Client: My target is a STAS domain-containing protein from an unclassified Chamaesiphon, and my binder is a 126-residue nanobody.

The target sequence is: MAAPLKIIKPAGRIDSVKANELCNQVSALLATGNNQVLLDMTDVCSIDSSGLSALIIALKMLRTAGGNLYLCSIAAPVRDLLNLTRMDRLFEQPQDSQFEHDRQDTKYSGLKSC

The starting nanobody is: QVQLQESGGGLVQAGGSLRLSCAASGSDDVIIAMGWYRQAPGKEREFVAGINLLGGTKYADSVKGRFTISRDNAKNTVYLQMNSLKPEDTAVYYCAVSFDLDMLDIDESEGSYDYWGQGTQVTVSS

How does it sit on the target?

Consultant: All the structures and binding effects I describe are computer predictions, not measurements. The nanobody lies against a mostly helical surface, using all three of its variable loops, the CDRs. In CDR1, D28 makes a backbone hydrogen bond with target R89, and V30 rests against target R89 and L90. In CDR2, L53 meets target M87, while L54 covers target S53, I56 and I57.

In CDR3, L101 lies against target L59 and K60, L104 touches target I56 and K60, and D105 forms a salt bridge with that same lysine. The framework also takes part: A74 makes a backbone hydrogen bond with target R86, and N76 leans on that arginine.

Client: Suppose the starting design acquires L53F. Which way does binding move?

Consultant: Downward, the predictions say. Binder L53 sits against target M87, but with phenylalanine there the nanobody has no reliably predicted placement. Both side chains are hydrophobic, so I suspect the wider, rigid ring fits poorly. The starting design remains the running best.

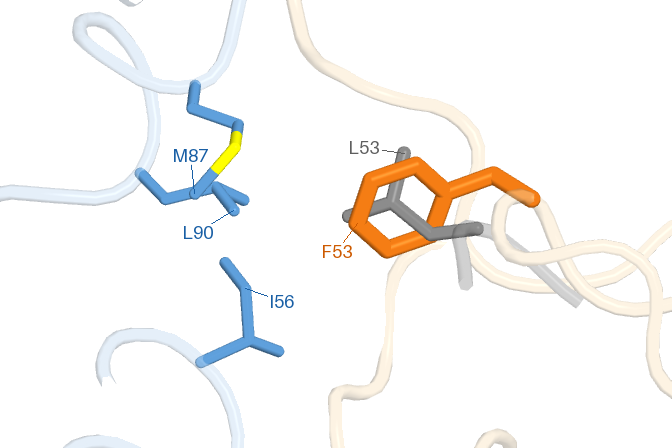
Binder mutation L53F, with the old side chain in gray, the new one in orange, and target I56, M87 and L90 in blue. Only one of the repeated predictions is pictured each time, with dashes for its possible hydrogen bonds; the text counts only contacts that most of the models share.

Client: How does L101E alter the way the binder recognises the target?

Consultant: Predicted recognition becomes far worse, and the mutation is dropped. Binder L101 contacts target L59 and K60, whereas the glutamate mutant cannot be placed with confidence. An acid near a lysine may look attractive, but the leucine probably uses the hydrocarbon stem of that lysine, where a charge would be costly to bury.

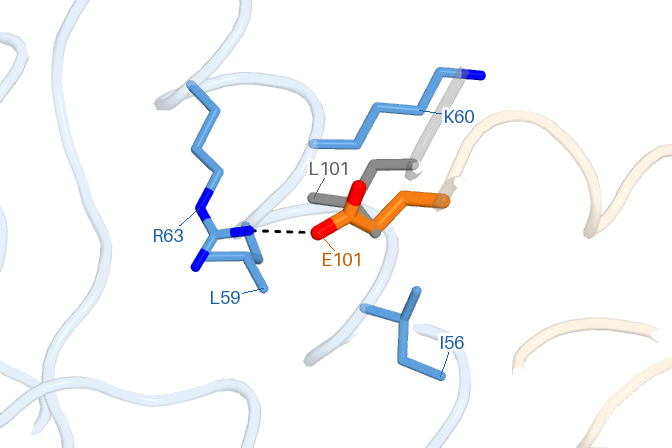
Binder mutation L101E beside target I56, L59, K60 and R63.

Client: Does L101D sacrifice binding strength?

Consultant: Yes, a great deal of predicted strength is lost, so leucine stays. No dependable arrangement emerges to replace its contacts with target L59 and K60. Aspartate is closer to leucine in shape than glutamate is, which suggests that the shared problem is trading a nonpolar surface for a charge.

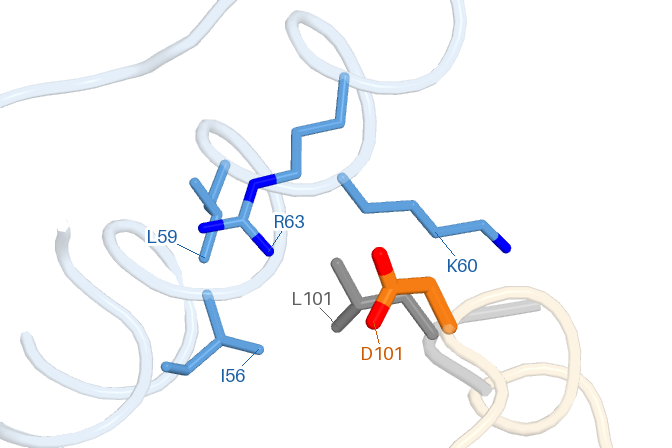
Binder mutation L101D laid onto the earlier design's pose, with target I56, L59, K60 and R63.

Client: If the running best acquires V30A, where does binding go?

Consultant: Upward, by prediction, and this mutant becomes the running best. The valine in CDR1 touches target R89 and L90, while alanine keeps only L90. The lost contact does not itself explain a gain, but a lone methyl group may let the loop settle more comfortably.

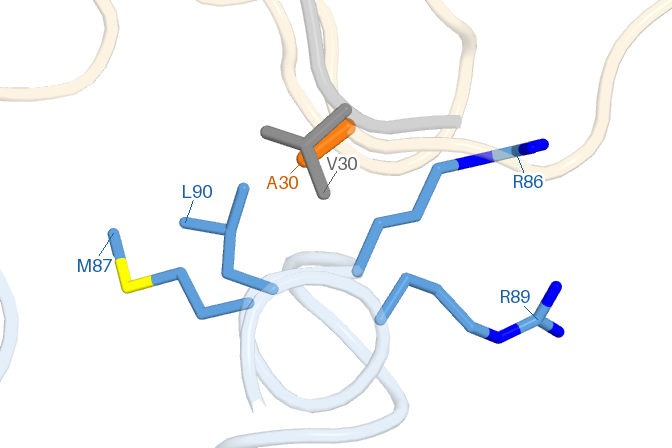
Binder mutation V30A with target R86, M87, R89 and L90.

Client: What does S27T do to recognition?

Consultant: Predicted recognition is about the same. The serine in CDR1 only grazes target R86, and threonine makes a backbone hydrogen bond with it. A new hydrogen bond need not bring a net gain, since its partners may give up bonds to water. Serine is retained.

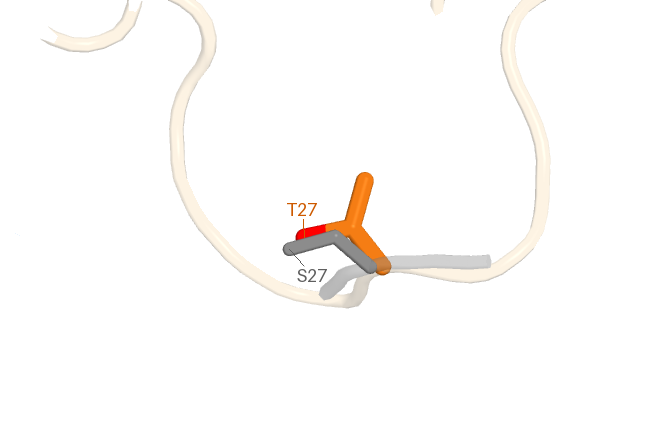
Binder mutation S27T, with no target residue near enough to be drawn.

Client: Does L54Y cost binding strength?

Consultant: Yes, the predicted loss is large, and the running best stands. There, binder L54 lies against target S53 and I56, while the tyrosine mutant has no trustworthy bound structure. A long aromatic side chain with a polar tip is plausibly more than this spot on the helix can accommodate.

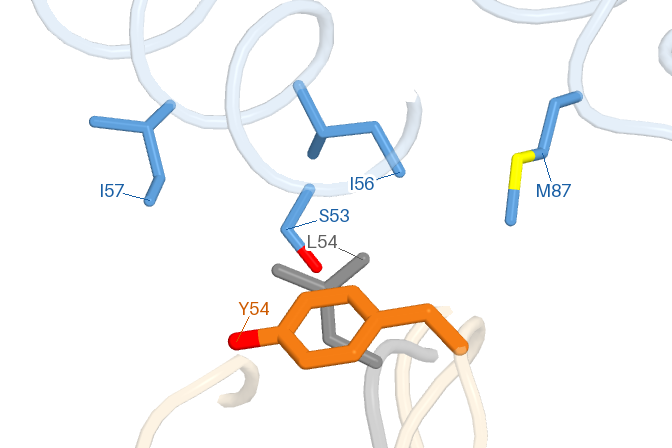
Binder mutation L54Y facing target S53, I56, I57 and M87.

Client: Which direction would binding take with D105A?

Consultant: It is expected to fall, so aspartate stays. Binder D105 forms a salt bridge with target K60, and alanine makes no lasting contact. Binder D102 pairs with the lysine instead, but the substitute bridge apparently does not make up for the original.

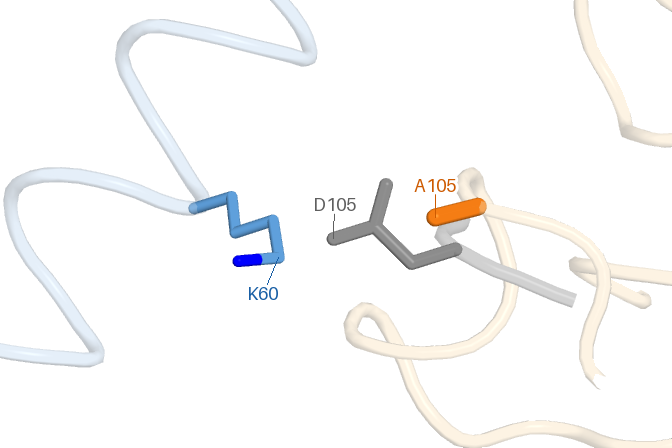
Binder mutation D105A next to target K60.

Client: How does L53F affect recognition now that V30A is in place?

Consultant: Predicted recognition is far worse than in the running best, and the mutation is set aside. Binder L53 still meets target M87, and phenylalanine again leaves the placement uncertain. Trimming the side chain in CDR1 does not seem to make room for a ring in CDR2.

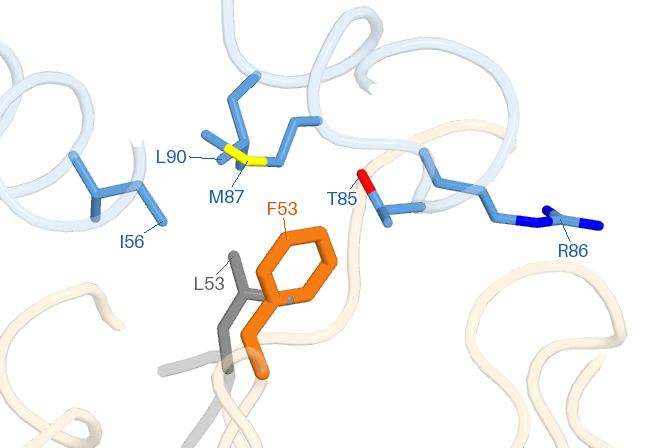
Binder mutation L53F among target I56, T85, R86, M87 and L90.

Client: Is any strength given up with L54P?

Consultant: Yes, modelled strength drops sharply, so proline is not kept. It touches target S53 and I56 just as leucine does, and binder L53 even gains a contact with I56. However, framework N73 and A74 lose the backbone hydrogen bonds they make with target R86 in the running best. Proline restricts the backbone, so it may reshape CDR2 and shift the neighbouring framework.

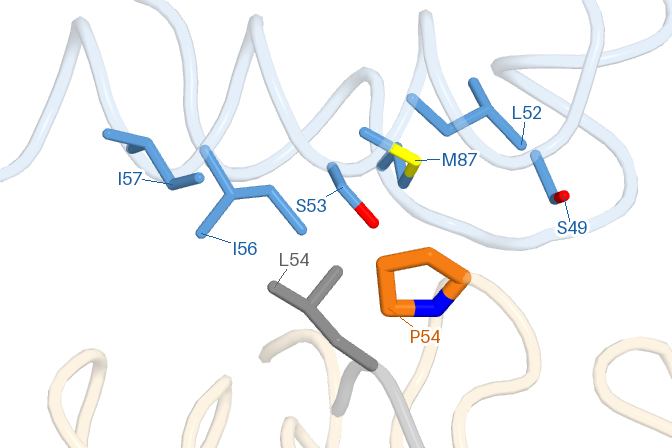
Binder mutation L54P with target S49, L52, S53, I56, I57 and M87.

Client: Say the running best takes on L54I. Which way does binding go?

Consultant: Up, according to the predictions, and L54I joins V30A in the running best. Isoleucine keeps the contacts with target S53 and I56 and adds I57, while binder L101 now reaches target R63. Isoleucine is the same size as leucine but branches nearer the backbone, a shape that probably suits this helix better.

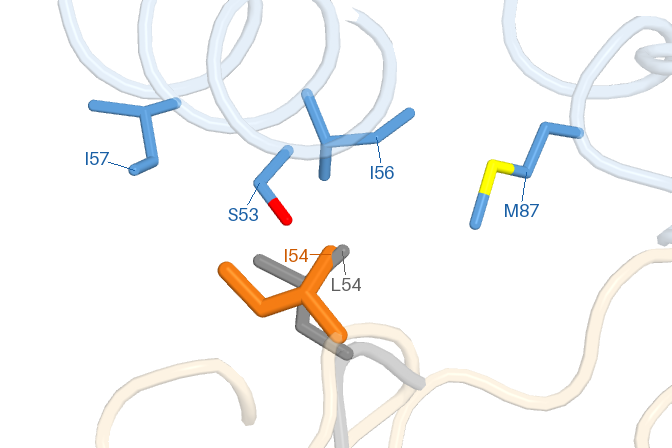
Binder mutation L54I against target S53, I56, I57 and M87.

Client: How does L101E change recognition in this background?

Consultant: It is predicted to worsen greatly, and leucine stays. Binder L101 now lies against target L59, K60 and R63, while the glutamate mutant has no convincing placement. Even with lysine and arginine close by, the site appears to prefer nonpolar packing to an opposite charge.

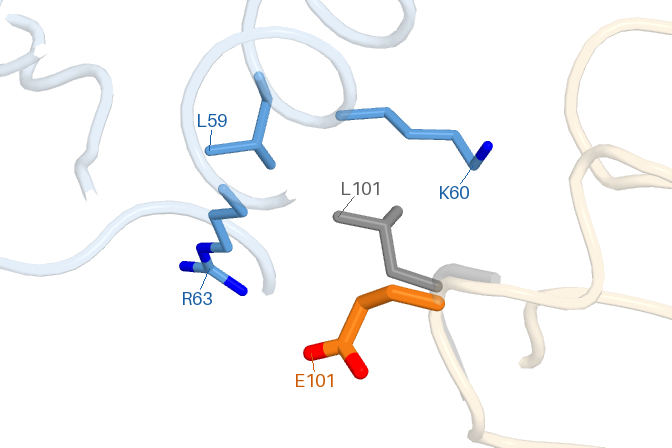
Binder mutation L101E laid onto the earlier design's pose, with target L59, K60 and R63.

Client: Does L104Q sacrifice strength?

Consultant: Yes, the computed loss is large, so the running best is unchanged. Binder L104 touches target I56 and K60, and glutamine holds only I56. Elsewhere, binder I54 loses target I56 and I57, and binder L101 loses target R63. I infer that these hydrophobic side chains work as a cluster, which a polar amide loosens.

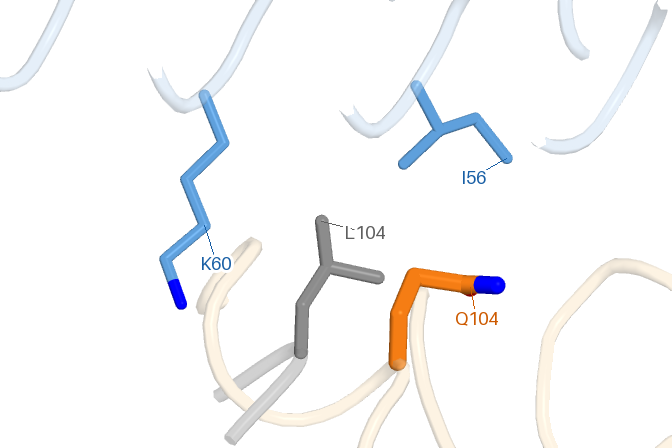
Binder mutation L104Q near target I56 and K60.

Client: Were the running best to acquire L53I, how would binding move?

Consultant: It is predicted to rise, making V30A/L53I/L54I the running best. Both side chains rest against target M87, so the contacts alone do not explain the gain. Isoleucine may present its hydrophobic surface at a better angle or help steady CDR2.

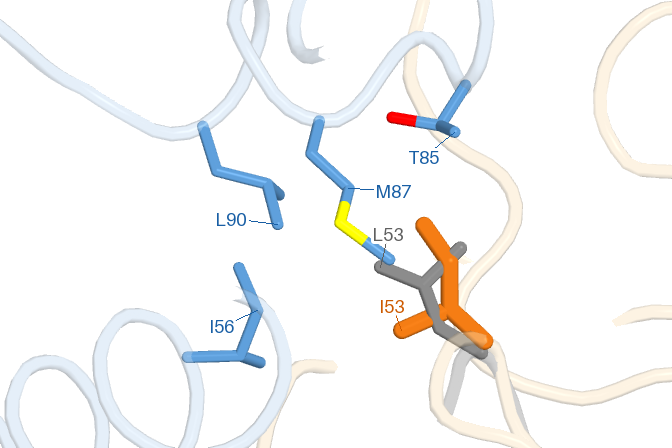
Binder mutation L53I with target I56, T85, M87 and L90.

Client: How does recognition respond to G111E?

Consultant: It is essentially unchanged in the predictions, and glycine is kept. Neither residue at this CDR3 position makes a persistent contact with the target, which probably explains why the added charge matters so little.

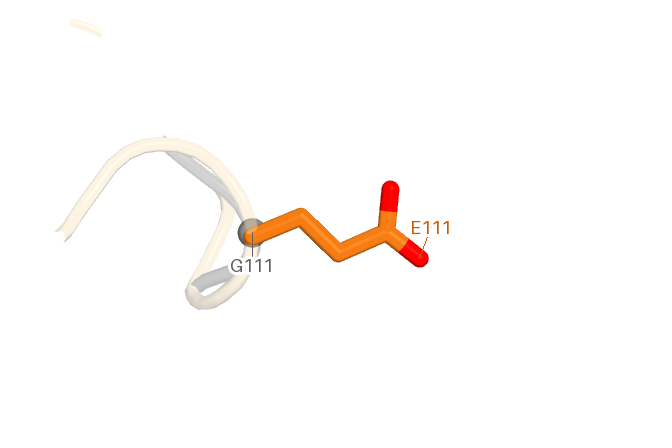
Binder mutation G111E, with no target residue close enough to appear.

Client: Does D29E give away binding strength?

Consultant: No, predicted strength is roughly preserved. Binder D29 only brushes target R89, and the longer glutamate finds no regular partner. That marginal contact seems to contribute little. With nothing gained, the mutation is not carried forward.

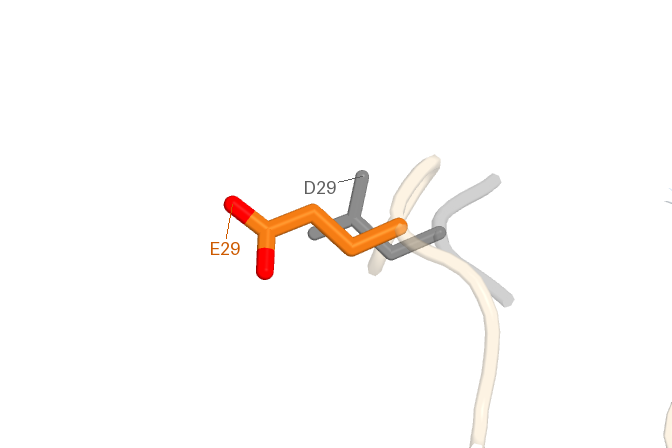
Binder mutation D29E, with no target residue within drawing range.

Client: Imagine the running best with I54L. Where does binding head?

Consultant: Downward, in the predictions, so isoleucine stays. The restored leucine keeps target S53 and I56 but exchanges I57 for M87. Isoleucine thus comes out ahead whether binder position 53 holds leucine or isoleucine, supporting the idea that its branching suits this site.

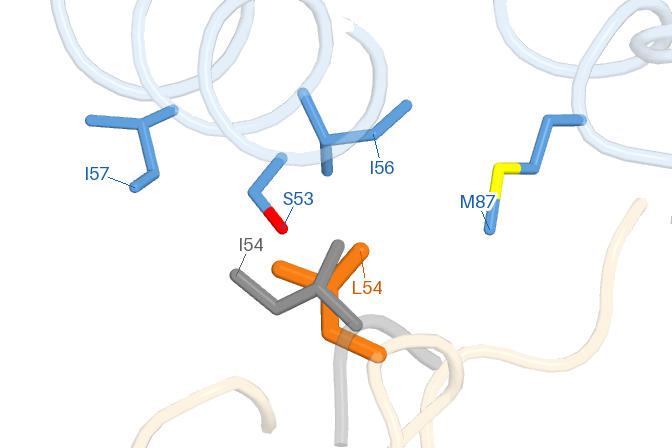
Binder mutation I54L beside target S53, I56, I57 and M87.

Client: How does A30I alter recognition?

Consultant: Modelled recognition is far worse, and alanine remains. Isoleucine keeps target L90 and adds R86, and binder D28 gains packing and a salt bridge with target R89. Against that, binder I32 loses its contact with target L90, and binder N73 loses its backbone hydrogen bond with target R86. The extra bulk may wedge these neighbours away, at a price the new contacts do not repay.

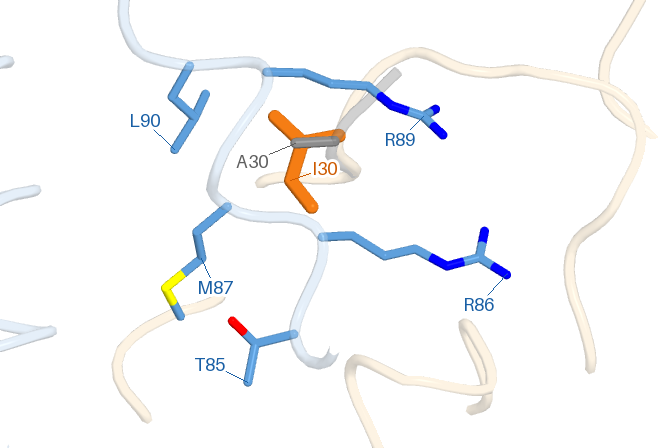
Binder mutation A30I among target T85, R86, M87, R89 and L90.

Client: Does L101P come at a cost in strength?

Consultant: Yes, a heavy predicted cost, and it is not adopted. Binder L101 spans target L59, K60 and R63, while the proline mutant cannot be positioned reliably. Proline is nonpolar, but it probably lacks the reach of leucine and may also bend CDR3.

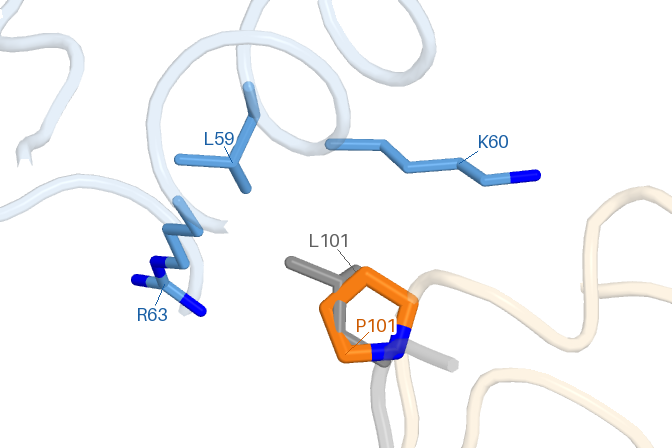
Binder mutation L101P with target L59, K60 and R63.

Client: Which design is the best overall?

Consultant: The V30A/L53I/L54I mutant. Its predicted binding is far better than that of the starting design, and its interface is modelled with confidence.

Its sequence is: QVQLQESGGGLVQAGGSLRLSCAASGSDDAIIAMGWYRQAPGKEREFVAGINIIGGTKYADSVKGRFTISRDNAKNTVYLQMNSLKPEDTAVYYCAVSFDLDMLDIDESEGSYDYWGQGTQVTVSS

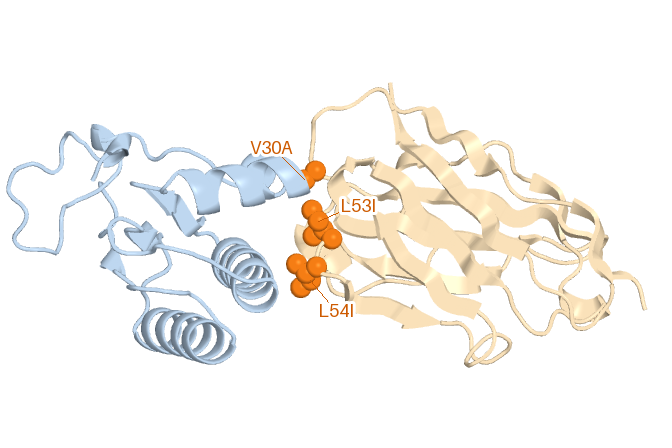
The whole final complex, with the target in pale blue, the binder in pale orange and the V30A/L53I/L54I side chains as orange spheres.

Client: What does this target want from a binder?

Consultant: The predictions favor a closely fitted aliphatic core. In CDR2, that means isoleucine at binder position 53 against target M87, and at position 54 against target S53, I56 and I57. In CDR3, it means leucine at 101 against target L59, K60 and R63, and at 104 against target I56 and K60. In CDR1, a small alanine is favored at 30, sharing target L90 with binder I32.

Around that core, they favor keeping the salt bridge from binder D105 to target K60. The best design also holds backbone hydrogen bonds from binder D28 to target R89 and from framework N73 and A74 to target R86. The mutations tried at binder positions 27, 29 and 111 make little difference.

They argue against aromatic rings at binder positions 53 and 54, proline at 54 or 101, acids at 101, glutamine at 104 and extra bulk at 30. Here they favor small adjustments of hydrophobic shape over larger side chains or new charges in the core.